Shaping a minibinder for ribosomal protein uS8

The only tryptophan in this bacterial uS8, a protein of the small ribosomal subunit, is the last residue of its chain. It sits on a strand, with a greasy methionine and leucine in a neighboring loop and polar side chains nearby. We follow an 80-residue helical minibinder against this surface, as a script proposes replacements and each mutant is compared with the working design, the best one so far. Every structure and effect here comes from computer prediction, and no binding has been measured.

The target: MMVKDPISNFIVKLLNAGKAGKPTVLMSYSKHVAAIAEVLQKEGFLASVERKGKKPAKHLEVVIAFNEQKQSKINGVDRISKPSRRVYEQSKHLHPVMNGLGRLILSTPRGIMTDRTARKERVGGELLFKIW

The starting binder: SEAERRRRDAEEAARVRERLVELLEKGYDGLSPEERAEMERLQQDPALLANMRYNAEENRDRPPEERPEAREEEEERARQ

Computed backbone of the complex, before any changes:
């Protein structure tokens, strides 16, 4: 069965795995999802991101970041731009998520980045999802 | 004590997070007005926000060399 929205599947898997206390999530490899995962790791939501396996069965292995209290650092996700309706915005119209405690993840001509990076580089793009 | 307060905040934040996950699994389009208002209220919960601040401080205080990714690479190399 083809996945209609790989980004939604990815972020829901992360949320559910964190709820279940299971730090490791395996996904089919996708260059786009891998780029998203790398940004989430840099922002502290994921502890690690690794590509594993060989063609044709390449996988992406991500490990969710947990705090000292053994809780997932991912509290919630909100899918914004969907295949049925894309949402775009200019950098000057981006605002902090939860006063900077969360992040908005964008797809831009310069790659996948956060709202903070997009404002600094003055580039707009597609609003993929919020995460906190 | 400060450590005990952090643990209490983390425990309450966990309950808030469980409810948030239930609501988010329905998606915003599937929520009643009451459920949408609840989601907005939970996102402002003081314990949730305090726990998120603790996590942010933890990330900033962690040296780059101690990040799990860097440590795994160093350990893997040493095993070879």
């Amino acid at each position: 069965m083809m996945v209609k929205d790989p980004i939604s599947n990815f972020i829901v898997k992360l949320l559910n795995a964190g709820k279940a206390g299971k730090p490791t999530v395996l996904m089919s490899y996708s260059k786009h999802v891998a780029a998203i995962a790398e940004v989430l790791q840099k922002e502290g939501f994921l502890a690690s991101v690794e590509r594993k396996g060989k063609k044709p069965a390449k996988h992406l292995e991500v490990v969710i970041a947990f705090n000292e209290q053994k809780q997932s650092k991912i509290n919630g996700v909100d899918r914004i731009s969907k295949p049925s309706r894309r949402v775009y915005e200019q950098s000057k119209h981006l605002h902090p998520v939860m006063n900077g405690l969360g992040r908005l993840i964008l797809s831009t001509p310069r790659g996948i980045m956060t709202d903070r990076t997009a404002r600094k580089e003055r580039v707009g793009g597609e609003l993929l999802f919020k995460i906190w | 004590s400060e450590a005990e307060r952090r643990r209490r905040d983390a425990e309450e934040a966990a309950r808030v997070r469980e409810r948030l996950v239930e609501l988010l699994e329905k998606g915003y389009d599937g929520l009643s007005p009451e459920e949408r208002a609840e989601m907005e209220r939970l996102q402002q919960d003081p314990a949730l926000l305090a726990n998120m601040r603790y996590n942010a401080e933890e990330n900033r205080d962690r040296p780059p060399e101690e990040r799990p990714e860097a440590r795994e690479e160093e350990e893997e190399r040493a095993r070879q």

We begin with alanine 10 to glutamate, in the binder's first helix. The alanine rests against the target's Gln69 and shares a backbone hydrogen bond with its Gln71. This mutant is predicted to engage the target far less strongly than the working design, and it has no reliable placement. A long, charged side chain may not fit so close to the target's loop.

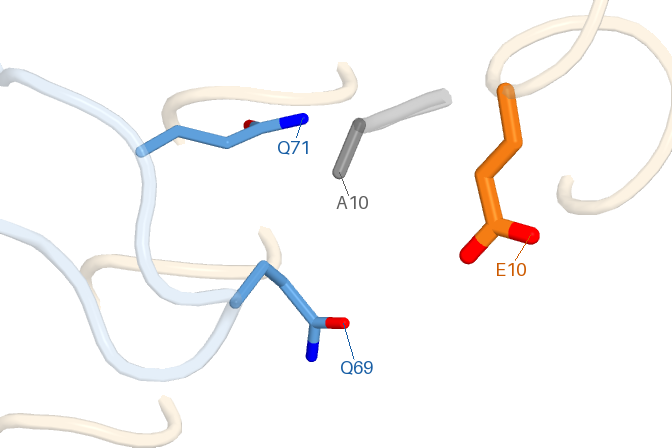
Alanine 10 to glutamate, overlaid on the earlier pose by the target's Gln69 and Gln71, with the old side chain gray, the new one orange and target residues blue. Throughout, dashed lines are the polar contacts of just the one model drawn; the discussion ignores those that don't recur across predictions.

The next mutant combines valine 21 to leucine, glutamine 43 to isoleucine and methionine 52 to alanine. The valine touches the target's Leu15 and Lys19, the glutamine its Trp132, and the methionine its Met98, Leu101 and Trp132. Built from the working design, this is computed to be much the weaker binder, with an uncertain pose. Shortening the methionine plausibly empties a hydrophobic contact, but any of the three could be responsible.

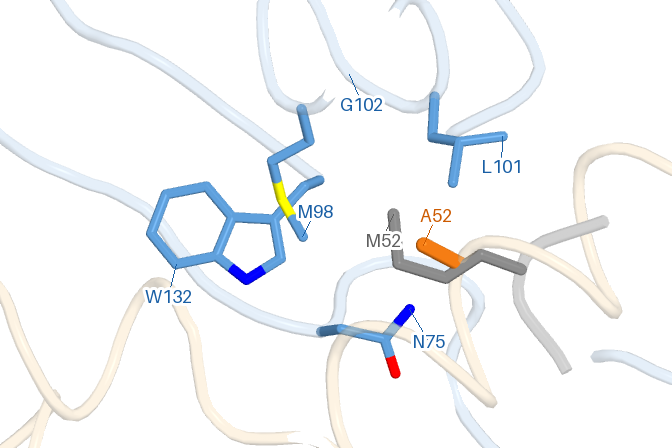
Methionine 52 to alanine, with the target's Asn75, Met98, Leu101, Gly102 and Trp132.

Alanine 10 to valine revisits the spot beside the target's Gln69 and Gln71. The modelled hold on the target is far weaker, and no dependable pose emerges. Since a neutral branch fares like glutamate, size looks a likelier problem than charge.

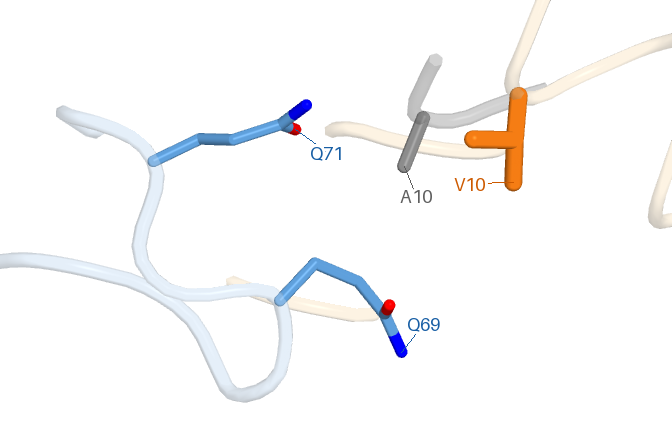
Alanine 10 to valine, laid onto the earlier pose beside the target's Gln69 and Gln71.

Valine 21 to aspartate comes with tyrosine 28 to asparagine and asparagine 59 to glutamate. The old residues meet, respectively, the target's Leu15 and Lys19, its Asp78 and, through a hydrogen bond, its Lys73. By the prediction, these probably leave the binder binding less tightly. Its position is unresolved. A carboxylate beside the target's leucine could be costly, though the effects cannot be separated.

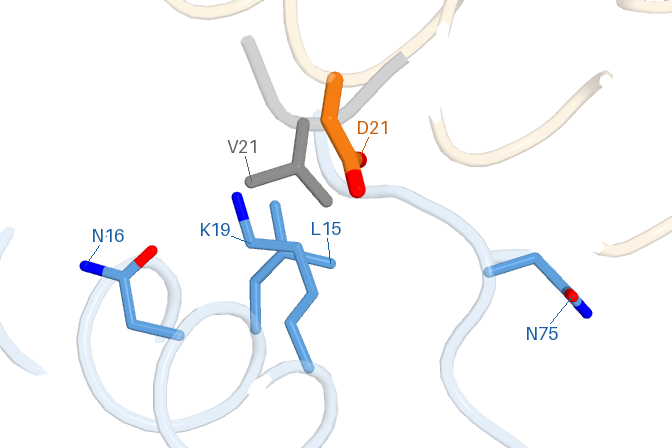
Valine 21 to aspartate, with the target's Leu15, Asn16, Lys19 and Asn75.

Asparagine 59 to isoleucine changes only that hydrogen-bonding partner of the target's Lys73, in the binder's third helix. The mutant is predicted to underperform the working design and does not settle convincingly. Isoleucine's side chain cannot accept a hydrogen bond, which may explain the loss.

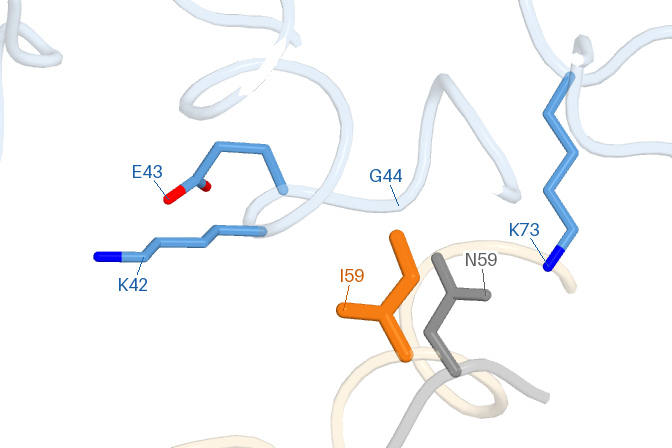
Asparagine 59 to isoleucine, near the target's Lys42, Glu43, Gly44 and Lys73.

Tyrosine 28 to tryptophan enlarges the first-helix ring that lies against the target's Asp78. The computed engagement is weaker than the working design's, with no trustworthy pose. Extra aromatic bulk presumably offers little to a carboxylate.

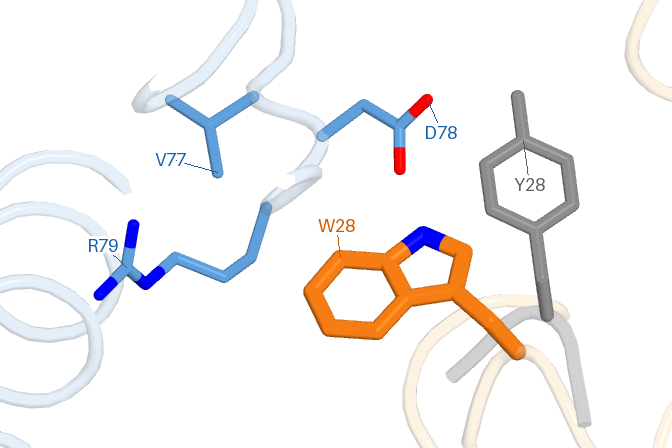
Tyrosine 28 to tryptophan, overlaid on the earlier pose with the target's Val77, Asp78 and Arg79.

Arginine 6 to valine replaces a residue near the binder's start that forms a salt bridge with the target's Glu68. Toward the target, this is predicted to be by far the weaker binder, and its placement is doubtful. Valine cannot pair with the acid, and it is also less comfortable in a helix, so either may matter.

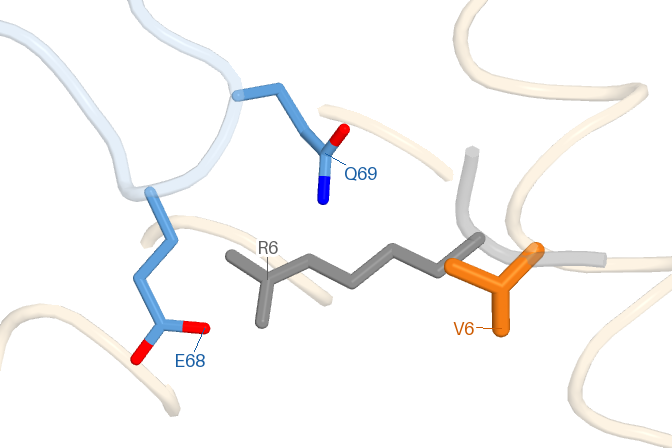
Arginine 6 to valine, set on the earlier pose by the target's Glu68 and Gln69.

Alanine 14 to tyrosine, leucine 20 to asparagine and proline 68 to tryptophan arrive together. The alanine grazes the target's Gln71, the leucine brushes its Asn75 and Trp132, and the proline makes no lasting contact. The predicted hold is weaker, and the pose is unclear. Such light contacts do not explain the result.

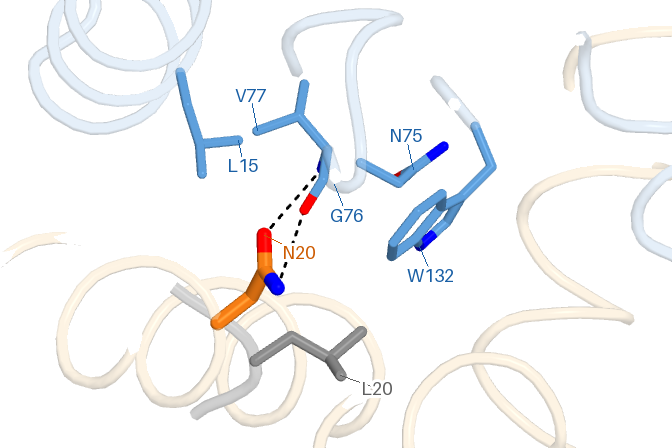
Leucine 20 to asparagine, with the target's Leu15, Asn75, Gly76, Val77 and Trp132.

Valine 21 to threonine swaps a methyl for a hydroxyl where the binder touches the target's Leu15 and Lys19. In the model, this probably leaves it binding far less tightly, without a clear resting place. The shapes are nearly identical, which suggests that the position needs nonpolar character.

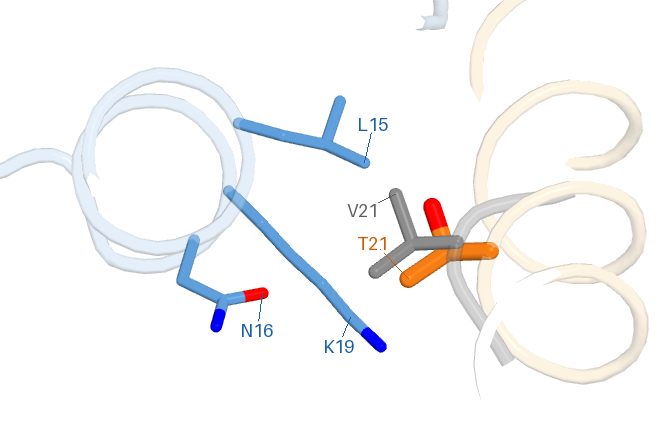
Valine 21 to threonine, facing the target's Leu15, Asn16 and Lys19.

Leucine 48 to serine shortens a third-helix side chain that leans on the target's Asn75. It is computed to fall far short of the working design, and no convincing complex forms. Even against a polar residue, the leucine's bulk seems to count.

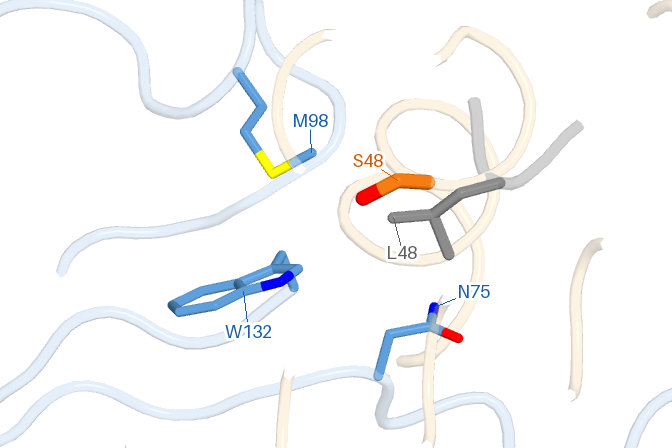
Leucine 48 to serine, overlaid on the earlier pose with the target's Asn75, Met98 and Trp132.

Tyrosine 28 to arginine returns to the ring against the target's Asp78. This mutant is predicted to engage the target more strongly, and it becomes the working design. The arginine forms a salt bridge with that aspartate. Opposite charge is the likely benefit, something neither tryptophan nor asparagine supplies.

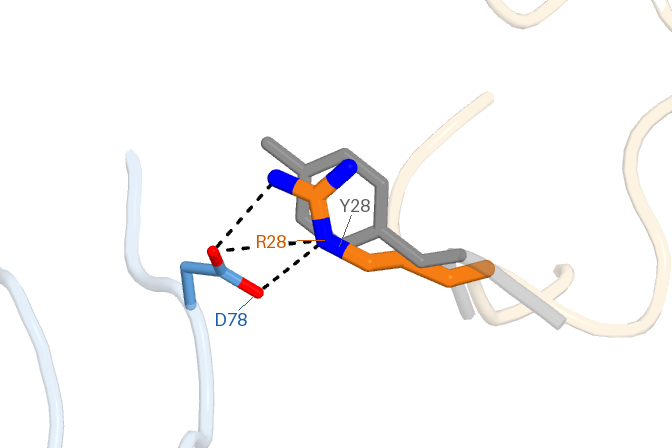
Tyrosine 28 to arginine, beside the target's Asp78.

Glutamate 58 to glutamine alters a busy third-helix residue. It touches the target's Asn67, Glu68 and Lys73, hydrogen-bonds to the backbone of Glu68 and forms a salt bridge with Lys73, though it also sits near Glu68's like charge. The result is expected to be much the weaker binder, with no secure pose. Apparently the attraction to the lysine is worth more than relief from the repulsion.

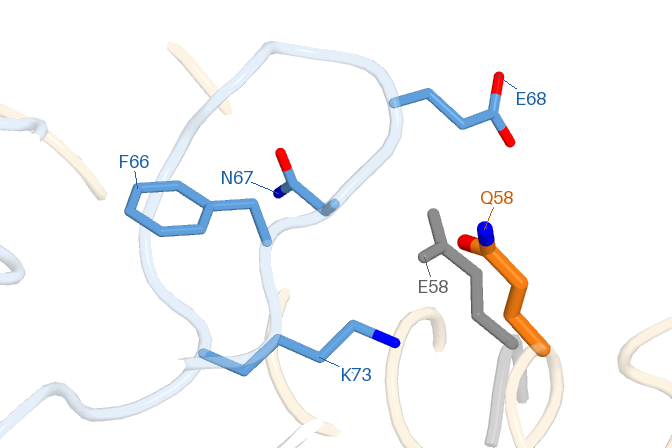
Glutamate 58 to glutamine, among the target's Phe66, Asn67, Glu68 and Lys73.

Next come glutamate 25 to proline, leucine 48 to aspartate and arginine 53 to alanine. The old residues skim the target's Asn16, rest on its Asn75 and lie against its Leu101, respectively. The modelled hold is far weaker, and the binder cannot be placed reliably. A proline in a helix and the loss of packing at the other positions are all plausible causes.

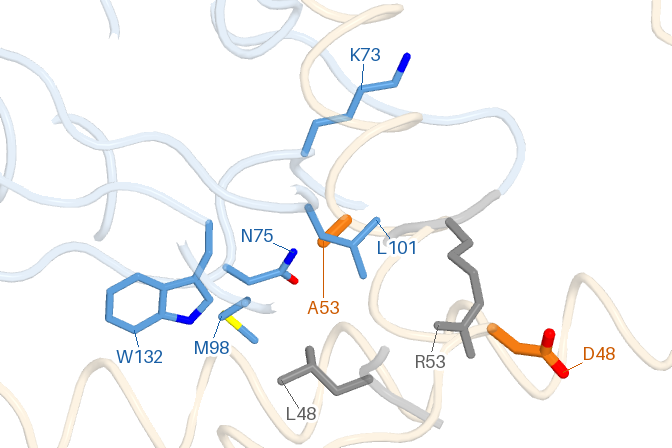
Arginine 53 to alanine and leucine 48 to aspartate, laid onto the earlier pose with the target's Lys73, Asn75, Met98, Leu101 and Trp132.

Glutamate 65 to methionine falls in a binder loop with no persistent target contact. The prediction is that it probably leaves the binder binding about as tightly, and the working design stays. The methionine finds no steady partner either, which fits a position outside the interface.

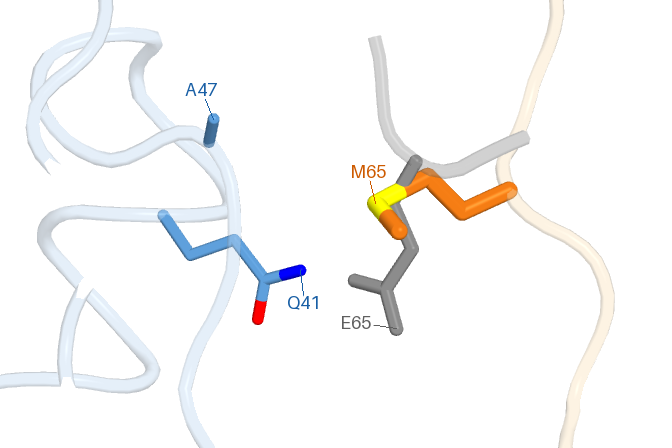
Glutamate 65 to methionine, with the old binder laid onto the new pose near the target's Gln41 and Ala47.

Glutamine 43 to lysine changes the second-helix residue that rests on the target's Trp132. The mutant is predicted to outperform the working design and takes its place. The lysine touches the target's Met98 as well as Trp132, while the binder's Arg28 loses its salt bridge to the target's Asp78. Lysine's long hydrocarbon stem probably suits this greasy surface well enough to make up for that.

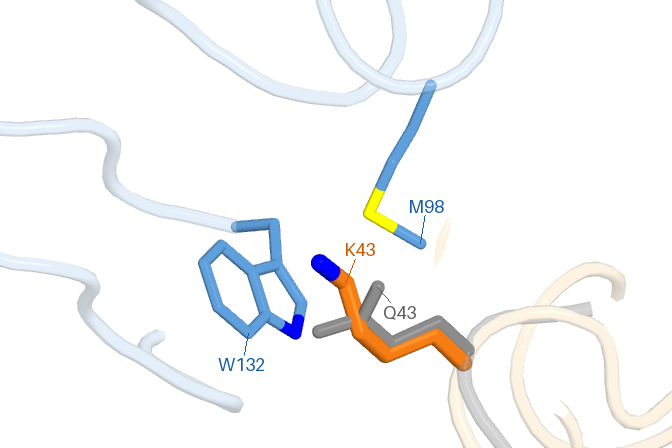
Glutamine 43 to lysine, against the target's Met98 and Trp132.

Leucine 24 to phenylalanine is joined by methionine 39 to tyrosine and glutamate 74 to leucine. The old leucine contacts the target's Leu15, Gly76 and Trp132, while the other two have no regular partner. The computed engagement is stronger, and all three are carried forward.

The pose shifts. The binder's Phe24 now nestles against the target's Val12, Leu15 and Val77. Its Tyr39 lies against the target's Asp78 and Trp132 and hydrogen-bonds to Asp78 and the backbone of Val77, while its Leu74 stays clear. The binder's Lys43 gains a salt bridge to the target's Asp78, and its Arg17 trades a hydrogen bond to the target's Ile74 backbone for one to Asn75. The binder's Arg6 and Val21 let go of the target's Glu68 and Lys19, respectively. The new rings look like the reason for the gain, but neither can be credited alone.

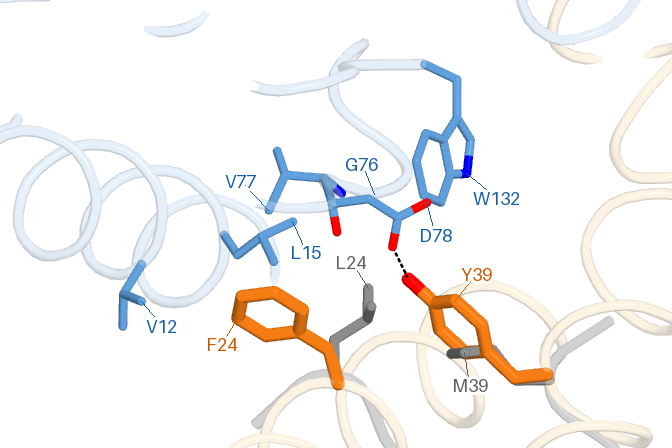
Leucine 24 to phenylalanine and methionine 39 to tyrosine, with the target's Val12, Leu15, Gly76, Val77, Asp78 and Trp132.

Phenylalanine 24 to glycine removes the ring from the target's Val12, Leu15 and Val77. Built from the new working design, this is predicted to be the weaker binder. Glycine keeps no steady contact, and the binder's Tyr39 loses its hydrogen bond to the target's Val77 backbone. Salt bridges appear from the binder's Glu25 and Arg28 to the target's Lys19 and Asp78, but they seem a poor trade for hydrophobic packing. Glycine may also loosen the helix.

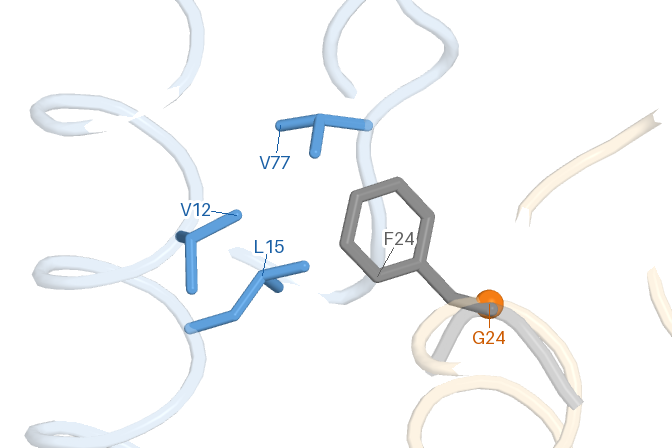
Phenylalanine 24 to glycine, by the target's Val12, Leu15 and Val77.

Leucine 49 to proline and arginine 53 to proline come with glutamate 66 to arginine. The leucine lightly touches the target's Met98 and Leu101, the arginine lies on its Leu101, and the glutamate, in a loop, has no stable contact. The predicted hold is far weaker. The binder takes a different pose, in which none of the new residues stays against the target. The prolines likely distort the third helix, although no replacement is isolated.

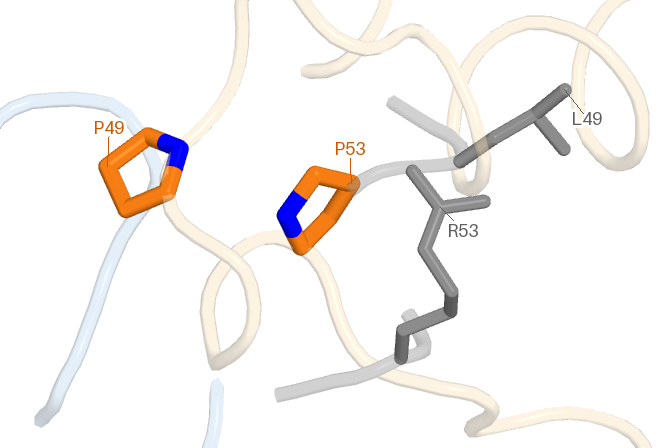
Arginine 53 to proline and leucine 49 to proline, with the old binder laid onto the new pose and no target residue near enough to draw.

The best design overall carries leucine 24 to phenylalanine, tyrosine 28 to arginine, methionine 39 to tyrosine, glutamine 43 to lysine and glutamate 74 to leucine. It is predicted to bind far better than the start, with a confidently modelled interface.

The final binder: SEAERRRRDAEEAARVRERLVELFEKGRDGLSPEERAEYERLKQDPALLANMRYNAEENRDRPPEERPEAREELEERARQ

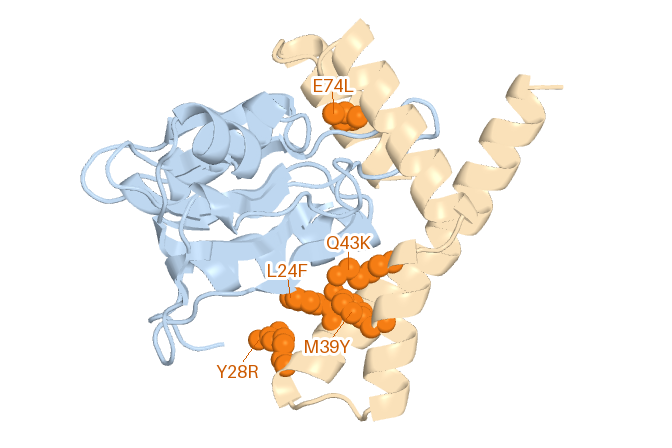
The final complex, with the target pale blue, the binder pale orange and the side chains that differ from the start as orange spheres.

For this target, the predictions favor covering its hydrophobic patches. The binder's Phe24 fills the one at Val12, Leu15 and Val77, and its Met52, helped by the long stems of Lys43 and Arg53, covers the one at Met98, Leu101 and Trp132. The target's Asp78 suits a positive or hydrogen-bonding partner, ultimately the binder's Lys43 and Tyr39. Its Asn75 takes packing from the binder's Leu48 and a hydrogen bond from Arg17.

Along the target's loop from Asn67 to Lys73, the predictions favor a small residue at binder position 10, an acid at 58 and hydrogen-bonding asparagines at 51, 55 and 59, the first two untested. They argue against adding bulk at binder position 10, making 21 polar, trimming 24 or 48, neutralizing 58 and putting a greasy residue at 59. Valine at 6 and, less certainly, prolines in the contacting helices are also best avoided.